Designing a minibinder for a LytTR-type domain

The target is an HTH LytTR-type domain-containing protein from Bacteroidia. Its site spans several strands, their connecting loops and part of a helix, mixing hydrophobic and charged side chains.

Target sequence: MNTQFLTSELHNKRILLKCSRSIEFIEVEKIIRIESLRAYCRVCIINENAILLSCPLKAIEEKLSVYSIFFRSHKSHLINMLYVKNYHSDKGIKLADGSYVPLALKMKSAFLEKMETIFGLTSK

Starting binder, 66 residues: SSSEEEELLLAAFREAFLAYLRERNIDLTDEELERLFREAIKELRELLKKFGADNVRIIFVWDFAN

Modelled complex:
Amino acid sequence: MNTQFLTSELHNKRILLKCSRSIEFIEVEKIIRIESLRAYCRVCIINENAILLSCPLKAIEEKLSVYSIFFRSHKSHLINMLYVKNYHSDKGIKLADGSYVPLALKMKSAFLEKMETIFGLTSK
Amino acid sequence: SSSEEEELLLAAFREAFLAYLRERNIDLTDEELERLFREAIKELRELLKKFGADNVRIIFVWDFAN
Repeated sequence: MNTQFLTSELHNKRILLKCSRSIEFIEVEKIIRIESLRAYCRVCIINENAILLSCPLKAIEEKLSVYSIFFRSHKSHLINMLYVKNYHSDKGIKLADGSYVPLALKMKSAFLEKMETIFGLTSK
Repeated sequence: SSSEEEELLLAAFREAFLAYLRERNIDLTDEELERLFREAIKELRELLKKFGADNVRIIFVWDFAN
């Protein structure tokens, strides 16, 4: 798959959140990364304030699992691979918001494979 | 924030927390419920202090819709 196909799959896709007196939504294509904060998670949104969501990361990860571009880089982070800028062995994964997120050592080969799959890298 | 605004925020949180438990058939004693609610509020206040209340949008979710 290439990035154009993956971005078109996210167009107008939303996670719908049941709240006490409302239904809220998060636009999937705008999610840069999600940080686990124990009982909460922080959803970082391109060009908007982050959302502090009262659920564990696993719950939102399960809803996002239908989208192949999300990657669990660490127990503390789920990232949108379309926003990856680079990777540094000392600092971790740099995202479009300027942040560095951790990459667990056991996930390094899976991350590189996913980069190749999403960005169309060939063996040559 | 104002005392009234905080009371509304905590009420919304409590409603979502109880809905979460009810949807999953989690049965807690009153003591367990109040302890978990107090711990969750304490954590929320720490997070709002860390990130700045004006820099985050807070959503109390009890479930996801497809």

All structures and binding effects here are model predictions, not experimental findings. Each step changes binder residues in the reference, the best design so far.

Step 1. Binder loop residue Asn55 grazes target Asn49 and Ala50, while Phe64, in the second strand, nestles among target Ile15, Leu17, Cys55, Ala59, Ile60 and Lys63. What do N55R and F64A do? Prediction: Affinity is computed to be far lower, and the reference stays. Arg55 remains peripheral, and Ala64 has no steady contact. Emptying a largely hydrophobic pocket is the likelier cause.

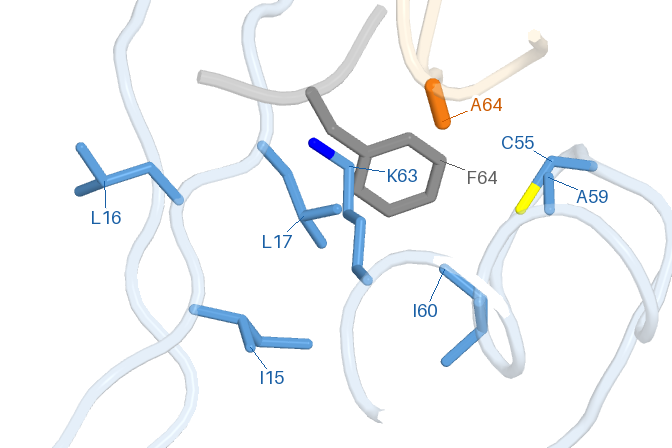
F64A near target Ile15, Leu17, Cys55 and Ile60, with the old side chain gray, the new orange and target residues blue. Throughout, dashed lines are the polar contacts of just the one model drawn; only those that persist from model to model count as bonds in the text.

Step 2. Phe51, in the binder's second helix, rests on target Leu37 and Arg42. Strand residue Trp62 contacts target Lys18 and Cys19. How do F51Y and W62I fare? Prediction: The pair is computed to be favorable and becomes the reference. Tyr51 gives up Leu37 but hydrogen-bonds to Arg42, while Ile62 keeps backbone pairing with Lys18 and lies against Cys19 and Ser20. The added hydroxyl or isoleucine's preference for strands could explain the gain.

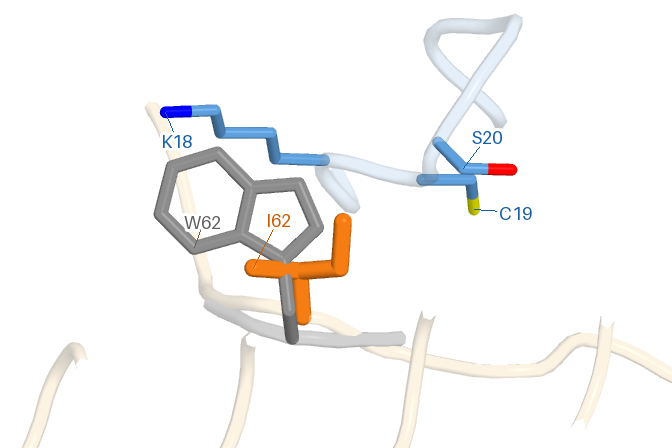
W62I beside target Lys18, Cys19 and Ser20.

Step 3. The binder's helical Leu47 sits among target Leu37, Tyr40 and Leu52, and Ile62 covers target Cys19 and Ser20. What follows from L47W and I62A? Prediction: The predicted effect is strongly negative, so both are dropped. No reliable complex emerges. Tryptophan may crowd its site, and alanine may weaken the strand.

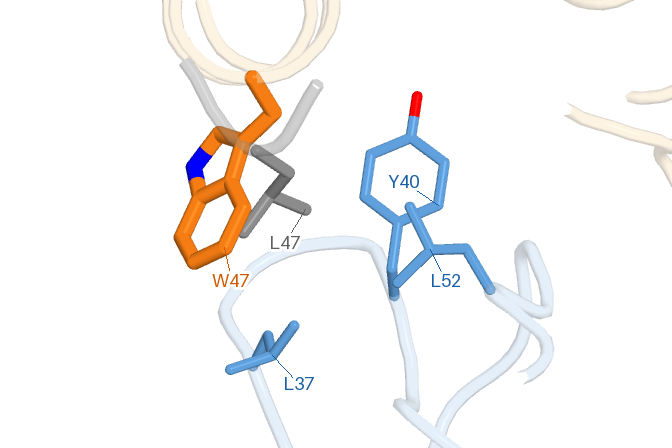
L47W overlaid on the reference pose, with target Leu37, Tyr40 and Leu52.

Step 4. In the binder's second helix, Ala40 makes a backbone hydrogen bond to target Tyr40. Glu43 contacts target Arg38, Ala39 and Tyr40, forming a salt bridge with Arg38. How do A40L and E43Q compare? Prediction: Predicted affinity is higher, and both are carried forward. Leu40 keeps the backbone bond, and Gln43 touches the same three residues without the salt bridge. These contacts do not explain the improvement.

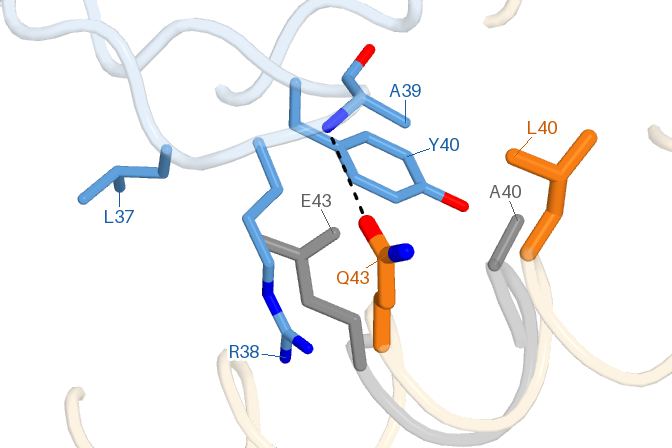
A40L and E43Q near target Arg38, Ala39 and Tyr40.

Step 5. Binder Glu46, also helical, forms a salt bridge with target Arg38, while Asn55 skims target Asn49 and Ala50. What happens with E46Y and N55Q? Prediction: The pair is computed to be highly unfavorable and is discarded. Its placement is uncertain. Tyrosine cannot supply the charge pairing, which may matter, though the loop change could contribute.

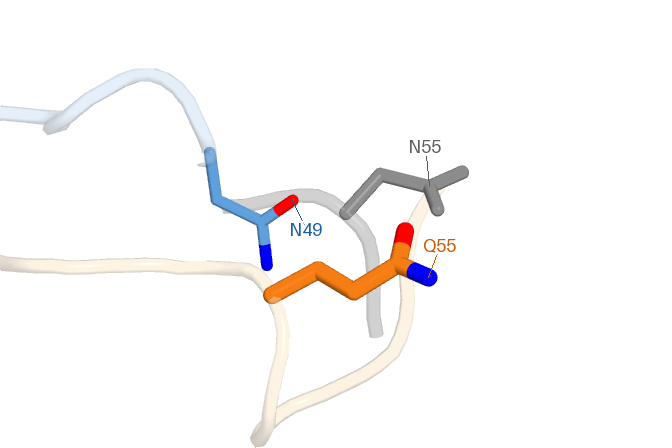
N55Q overlaid on the reference pose, near target Asn49.

Step 6. Binder Gln43 lies against target Arg38 and Tyr40, and neighboring Leu44 also meets Tyr40. What is the effect of Q43R and L44I? Prediction: Predicted affinity falls sharply, and the reference stands. With no dependable pose, the reasons are tentative: Arg43 could repel Arg38, and isoleucine's branching suits a helix less well.

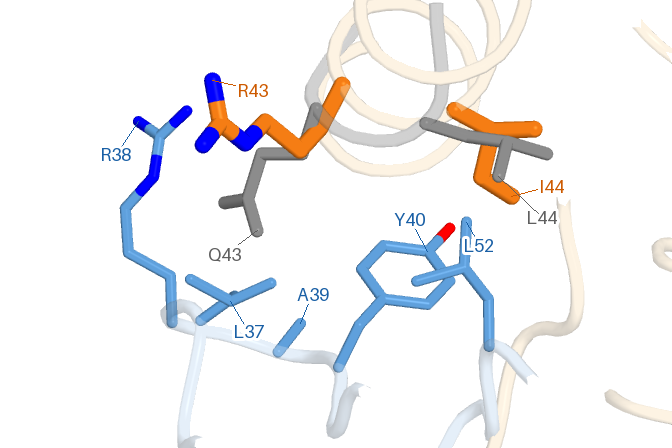
Q43R and L44I overlaid on the reference pose, near target Arg38 and Tyr40.

Step 7. Phe13, in the binder's first helix, brushes target Tyr40, and loop residue Val56 touches target Leu52. Where do F13H and V56L lead? Prediction: The predicted effect is positive, giving a new reference. His13 rests on Tyr40 and hydrogen-bonds to it, while the longer Leu56 reaches Arg42 and Ala50 as well as Leu52. Binder Tyr51 also gains a hydrogen bond to target Glu35. Either change could be responsible.

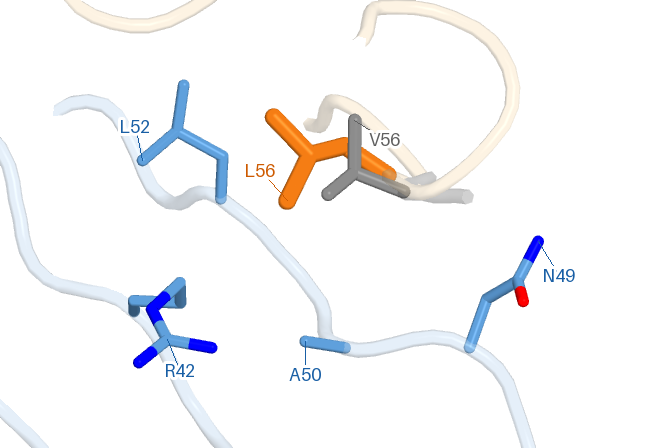
V56L among target Arg42, Ala50 and Leu52.

Step 8. Binder Leu44 meets target Tyr40. Val61, between the binder's strands, contacts target Leu17 and Leu53 and makes a backbone hydrogen bond to Ser54. What about L44F and V61P? Prediction: Predicted affinity is lower, and neither is kept. Phe44 adds contact with Leu52, but Pro61 shifts to Ser54 and Cys55, losing both leucines and the hydrogen bond. Proline, which has no backbone NH, is the likelier problem.

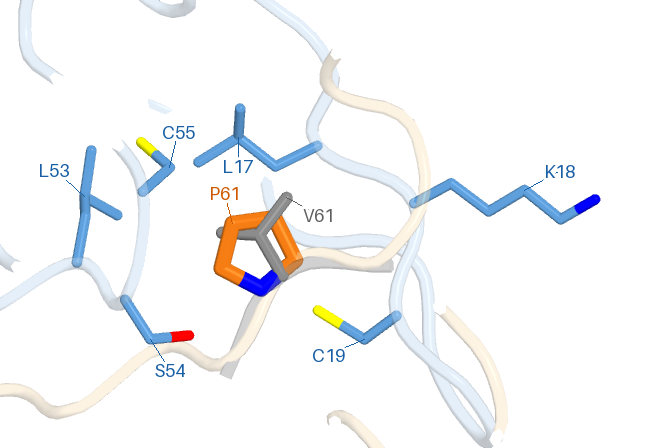
V61P near target Leu17, Leu53, Ser54 and Cys55.

Step 9. Binder Leu47 contacts target Leu37, Tyr40 and Leu52, while Ile58, in the first strand, only grazes Leu52. What do L47I and I58V bring? Prediction: The predicted effect is about neutral, so the reference remains. Ile47 keeps all three partners, and Val58 settles against Leu52. Similar hydrophobic side chains seem interchangeable here.

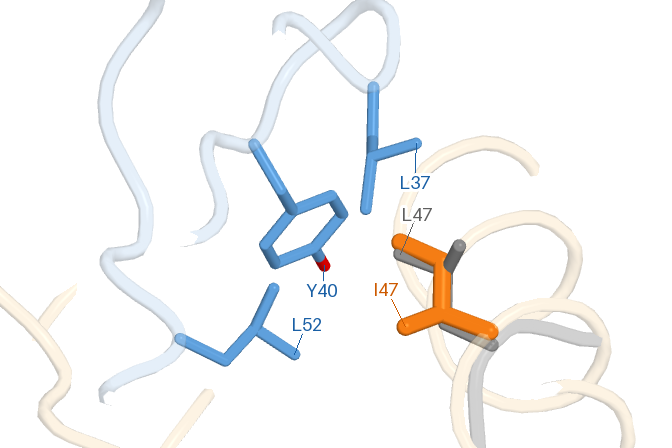
L47I among target Leu37, Tyr40 and Leu52.

Step 10. Binder Ile58 skims target Leu52, and Val61 engages target Leu17, Leu53 and Ser54. How does I58V fare with V61P? Prediction: This pair is computed to be unfavorable and is set aside. Val58 stays marginal, while Pro61 makes only glancing contacts and loses the Ser54 hydrogen bond. Since I58V was tolerated in step 9, suspicion again falls on proline.

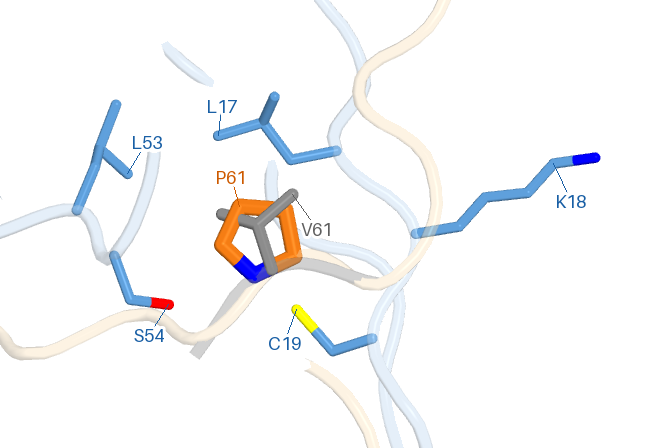
V61P beside target Leu17, Leu53 and Ser54.

Step 11. Binder loop residue Asp54 has a backbone hydrogen bond to target Asn49, and Ile58 brushes target Leu52. What comes of D54R and I58V? Prediction: Predicted affinity is essentially unchanged, as is the reference. Val58 meets Leu52, and Arg54 keeps the bond. Reversing the charge probably matters little because the contact runs through the backbone.

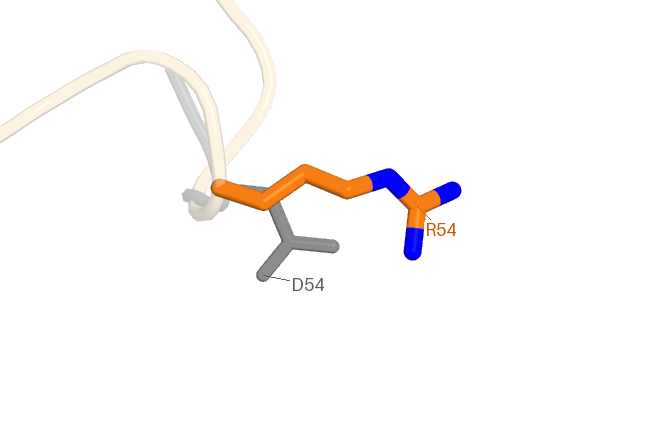
D54R, with no target residue close enough to draw.

Step 12. Binder Leu44 leans on target Tyr40, and Ile58 lies near target Leu52. What do L44K and I58R do? Prediction: A large negative effect is predicted, and both are dropped. The model cannot place the binder confidently. Positive charges may be costly beside these largely nonpolar side chains.

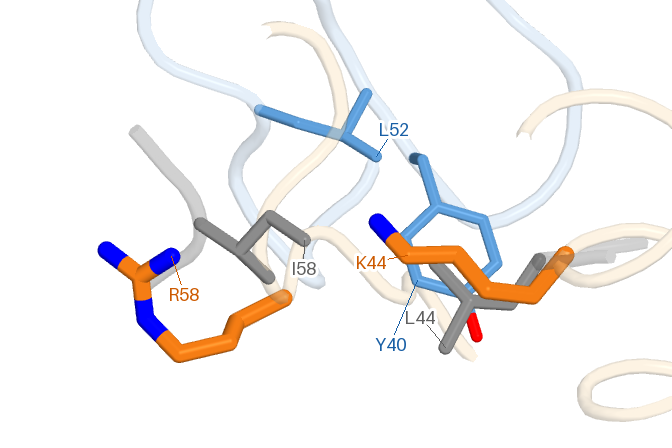
L44K and I58R overlaid on the reference pose, with target Tyr40 and Leu52.

Step 13. Ala16, in the binder's first helix, makes a backbone hydrogen bond to target Ser20, and Leu47 meets target Leu37, Tyr40 and Leu52. How do A16G and L47I compare? Prediction: The pair is computed to be roughly neutral and is not adopted. Ile47 retains its partners, while Gly16 only grazes Ser20, suggesting that this bond is dispensable.

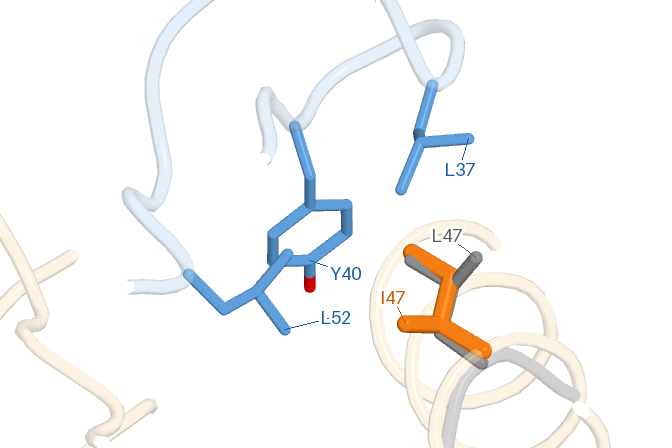
L47I with target Leu37, Tyr40 and Leu52.

Step 14. Neither the binder's helical Ala12 nor its loop residue Thr29 steadily touches the target. What follows from A12E and T29S? Prediction: Predicted affinity stays about level, and the reference holds. Glu12 just reaches target Ser20, and Ser29 remains clear of the target. Both are probably too peripheral to matter much.

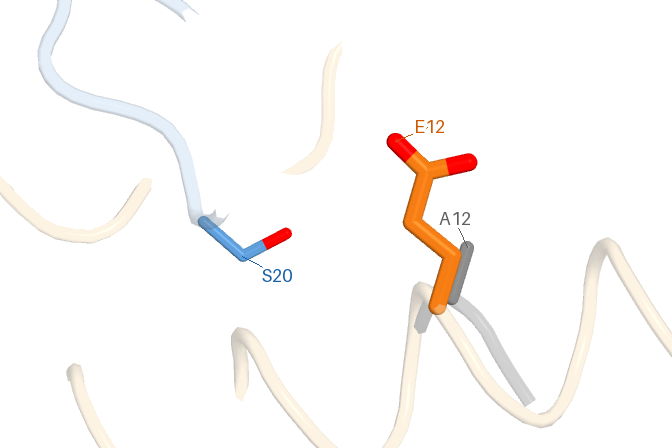
A12E near target Ser20.

Step 15. Binder Gln43 contacts target Arg38, Ala39 and Tyr40, and Leu47 occupies the neighboring hydrophobic patch. What happens with Q43D and L47I? Prediction: Little effect is predicted, so neither is retained. Ile47 preserves its contacts. Asp43 gains a salt bridge with Arg38 but loses the hydrogen bond to Ala39's backbone, perhaps an even trade.

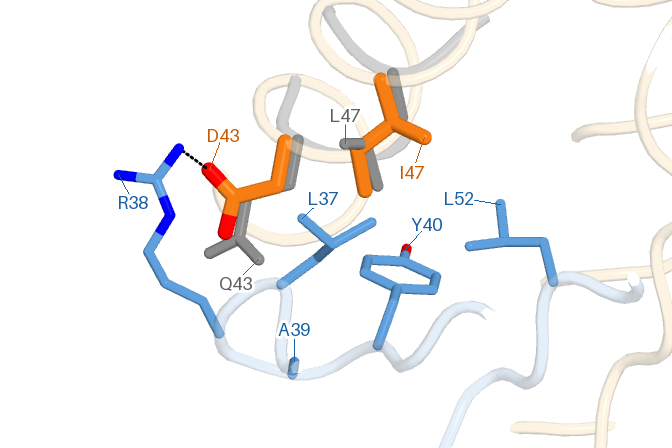
Q43D and L47I near target Leu37, Arg38, Tyr40 and Leu52.

Step 16. Binder Leu47 lies on target Leu37, Tyr40 and Leu52, and Ala65, in the second strand, pairs its backbone with target Leu16. What about L47I and A65N? Prediction: Computed affinity is about the same, leaving the reference in place. Ile47 again keeps its partners. Asn65 loses the pairing, which may count for little so near the chain's end.

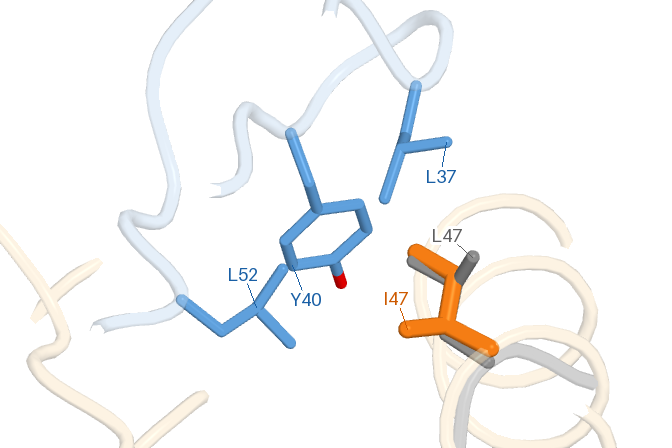
L47I against target Leu37, Tyr40 and Leu52.

Step 17. Binder Val61 touches target Leu17, Leu53 and Ser54, while strand residue Asp63 pairs its backbone with target Lys18. How do V61T and D63I fare? Prediction: They are computed to be very unfavorable and are discarded. No trustworthy pose results. Threonine may be too polar for the leucines, or losing the negative charge near Lys18 may hurt.

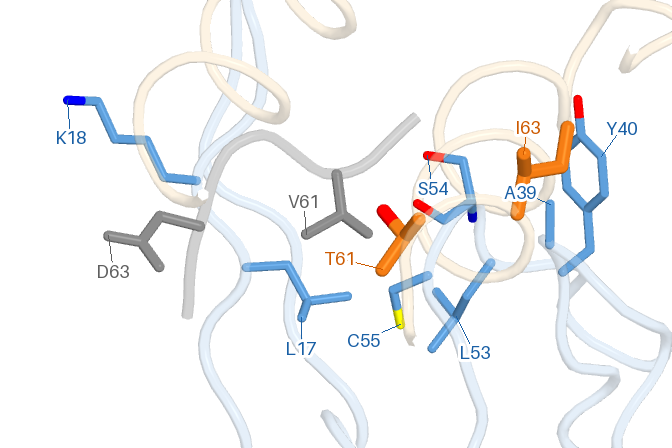
V61T and D63I overlaid on the reference pose, near target Leu17, Lys18 and Leu53.

Step 18. The binder's helical Glu15 touches target Ser20 and forms a salt bridge with Arg21. Loop residue Phe60 skims target Lys18, Cys19 and Ser54. What is the effect of E15S and F60E? Prediction: Predicted affinity is much lower, and neither is kept. Ser15 loses the salt bridge, Glu60 remains marginal, and binder Glu23 loses its salt bridge with Lys18. Lost charge pairing may be responsible, or removing Phe60 may unsettle the binder's fold.

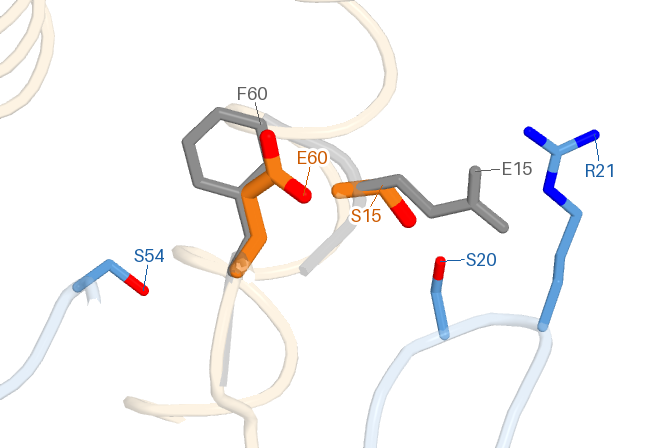
E15S and F60E near target Ser20, Arg21 and Ser54.

The best design is the reference from step 7, carrying F13H, A40L, E43Q, F51Y, V56L and W62I. Its interface is modelled confidently, and its predicted affinity is far higher than the starting binder's.

Final sequence: SSSEEEELLLAAHREAFLAYLRERNIDLTDEELERLFRELIKQLRELLKKYGADNLRIIFVIDFAN

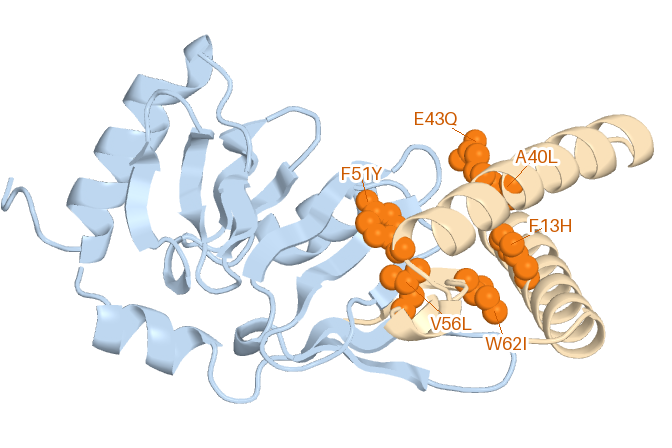
The final complex, with the target pale blue, the binder pale orange and side chains differing from the start as orange spheres.

What does this target want? Changes came in pairs, so individual roles remain inferences. The predictions favor a binder whose strands pair with the target backbone: Arg57 and Ile59 along target Ala50, Leu52 and Ser54, and Ile62 and Asp63 at target Lys18. They favor hydrophobic side chains alongside, with Val61 on target Leu17 and Leu53 and Phe64 in the pocket around target Ile15 and Ile60.

Around target Leu37, Tyr40 and Leu52, they favor binder Leu44, Leu56 and leucine or isoleucine at 47. Hydrogen-bonding rings suit binder positions 13 and 51, and glutamine or aspartate serves at 43. Binder Glu15 and Glu46 appear worth keeping opposite target Arg21 and Arg38.

The predictions argue against proline at binder position 61 and, less certainly, against alanine at 62 or 64, tryptophan at 47, threonine at 61, isoleucine at 63, glutamate at 60 and positive charge at 43, 44 or 58.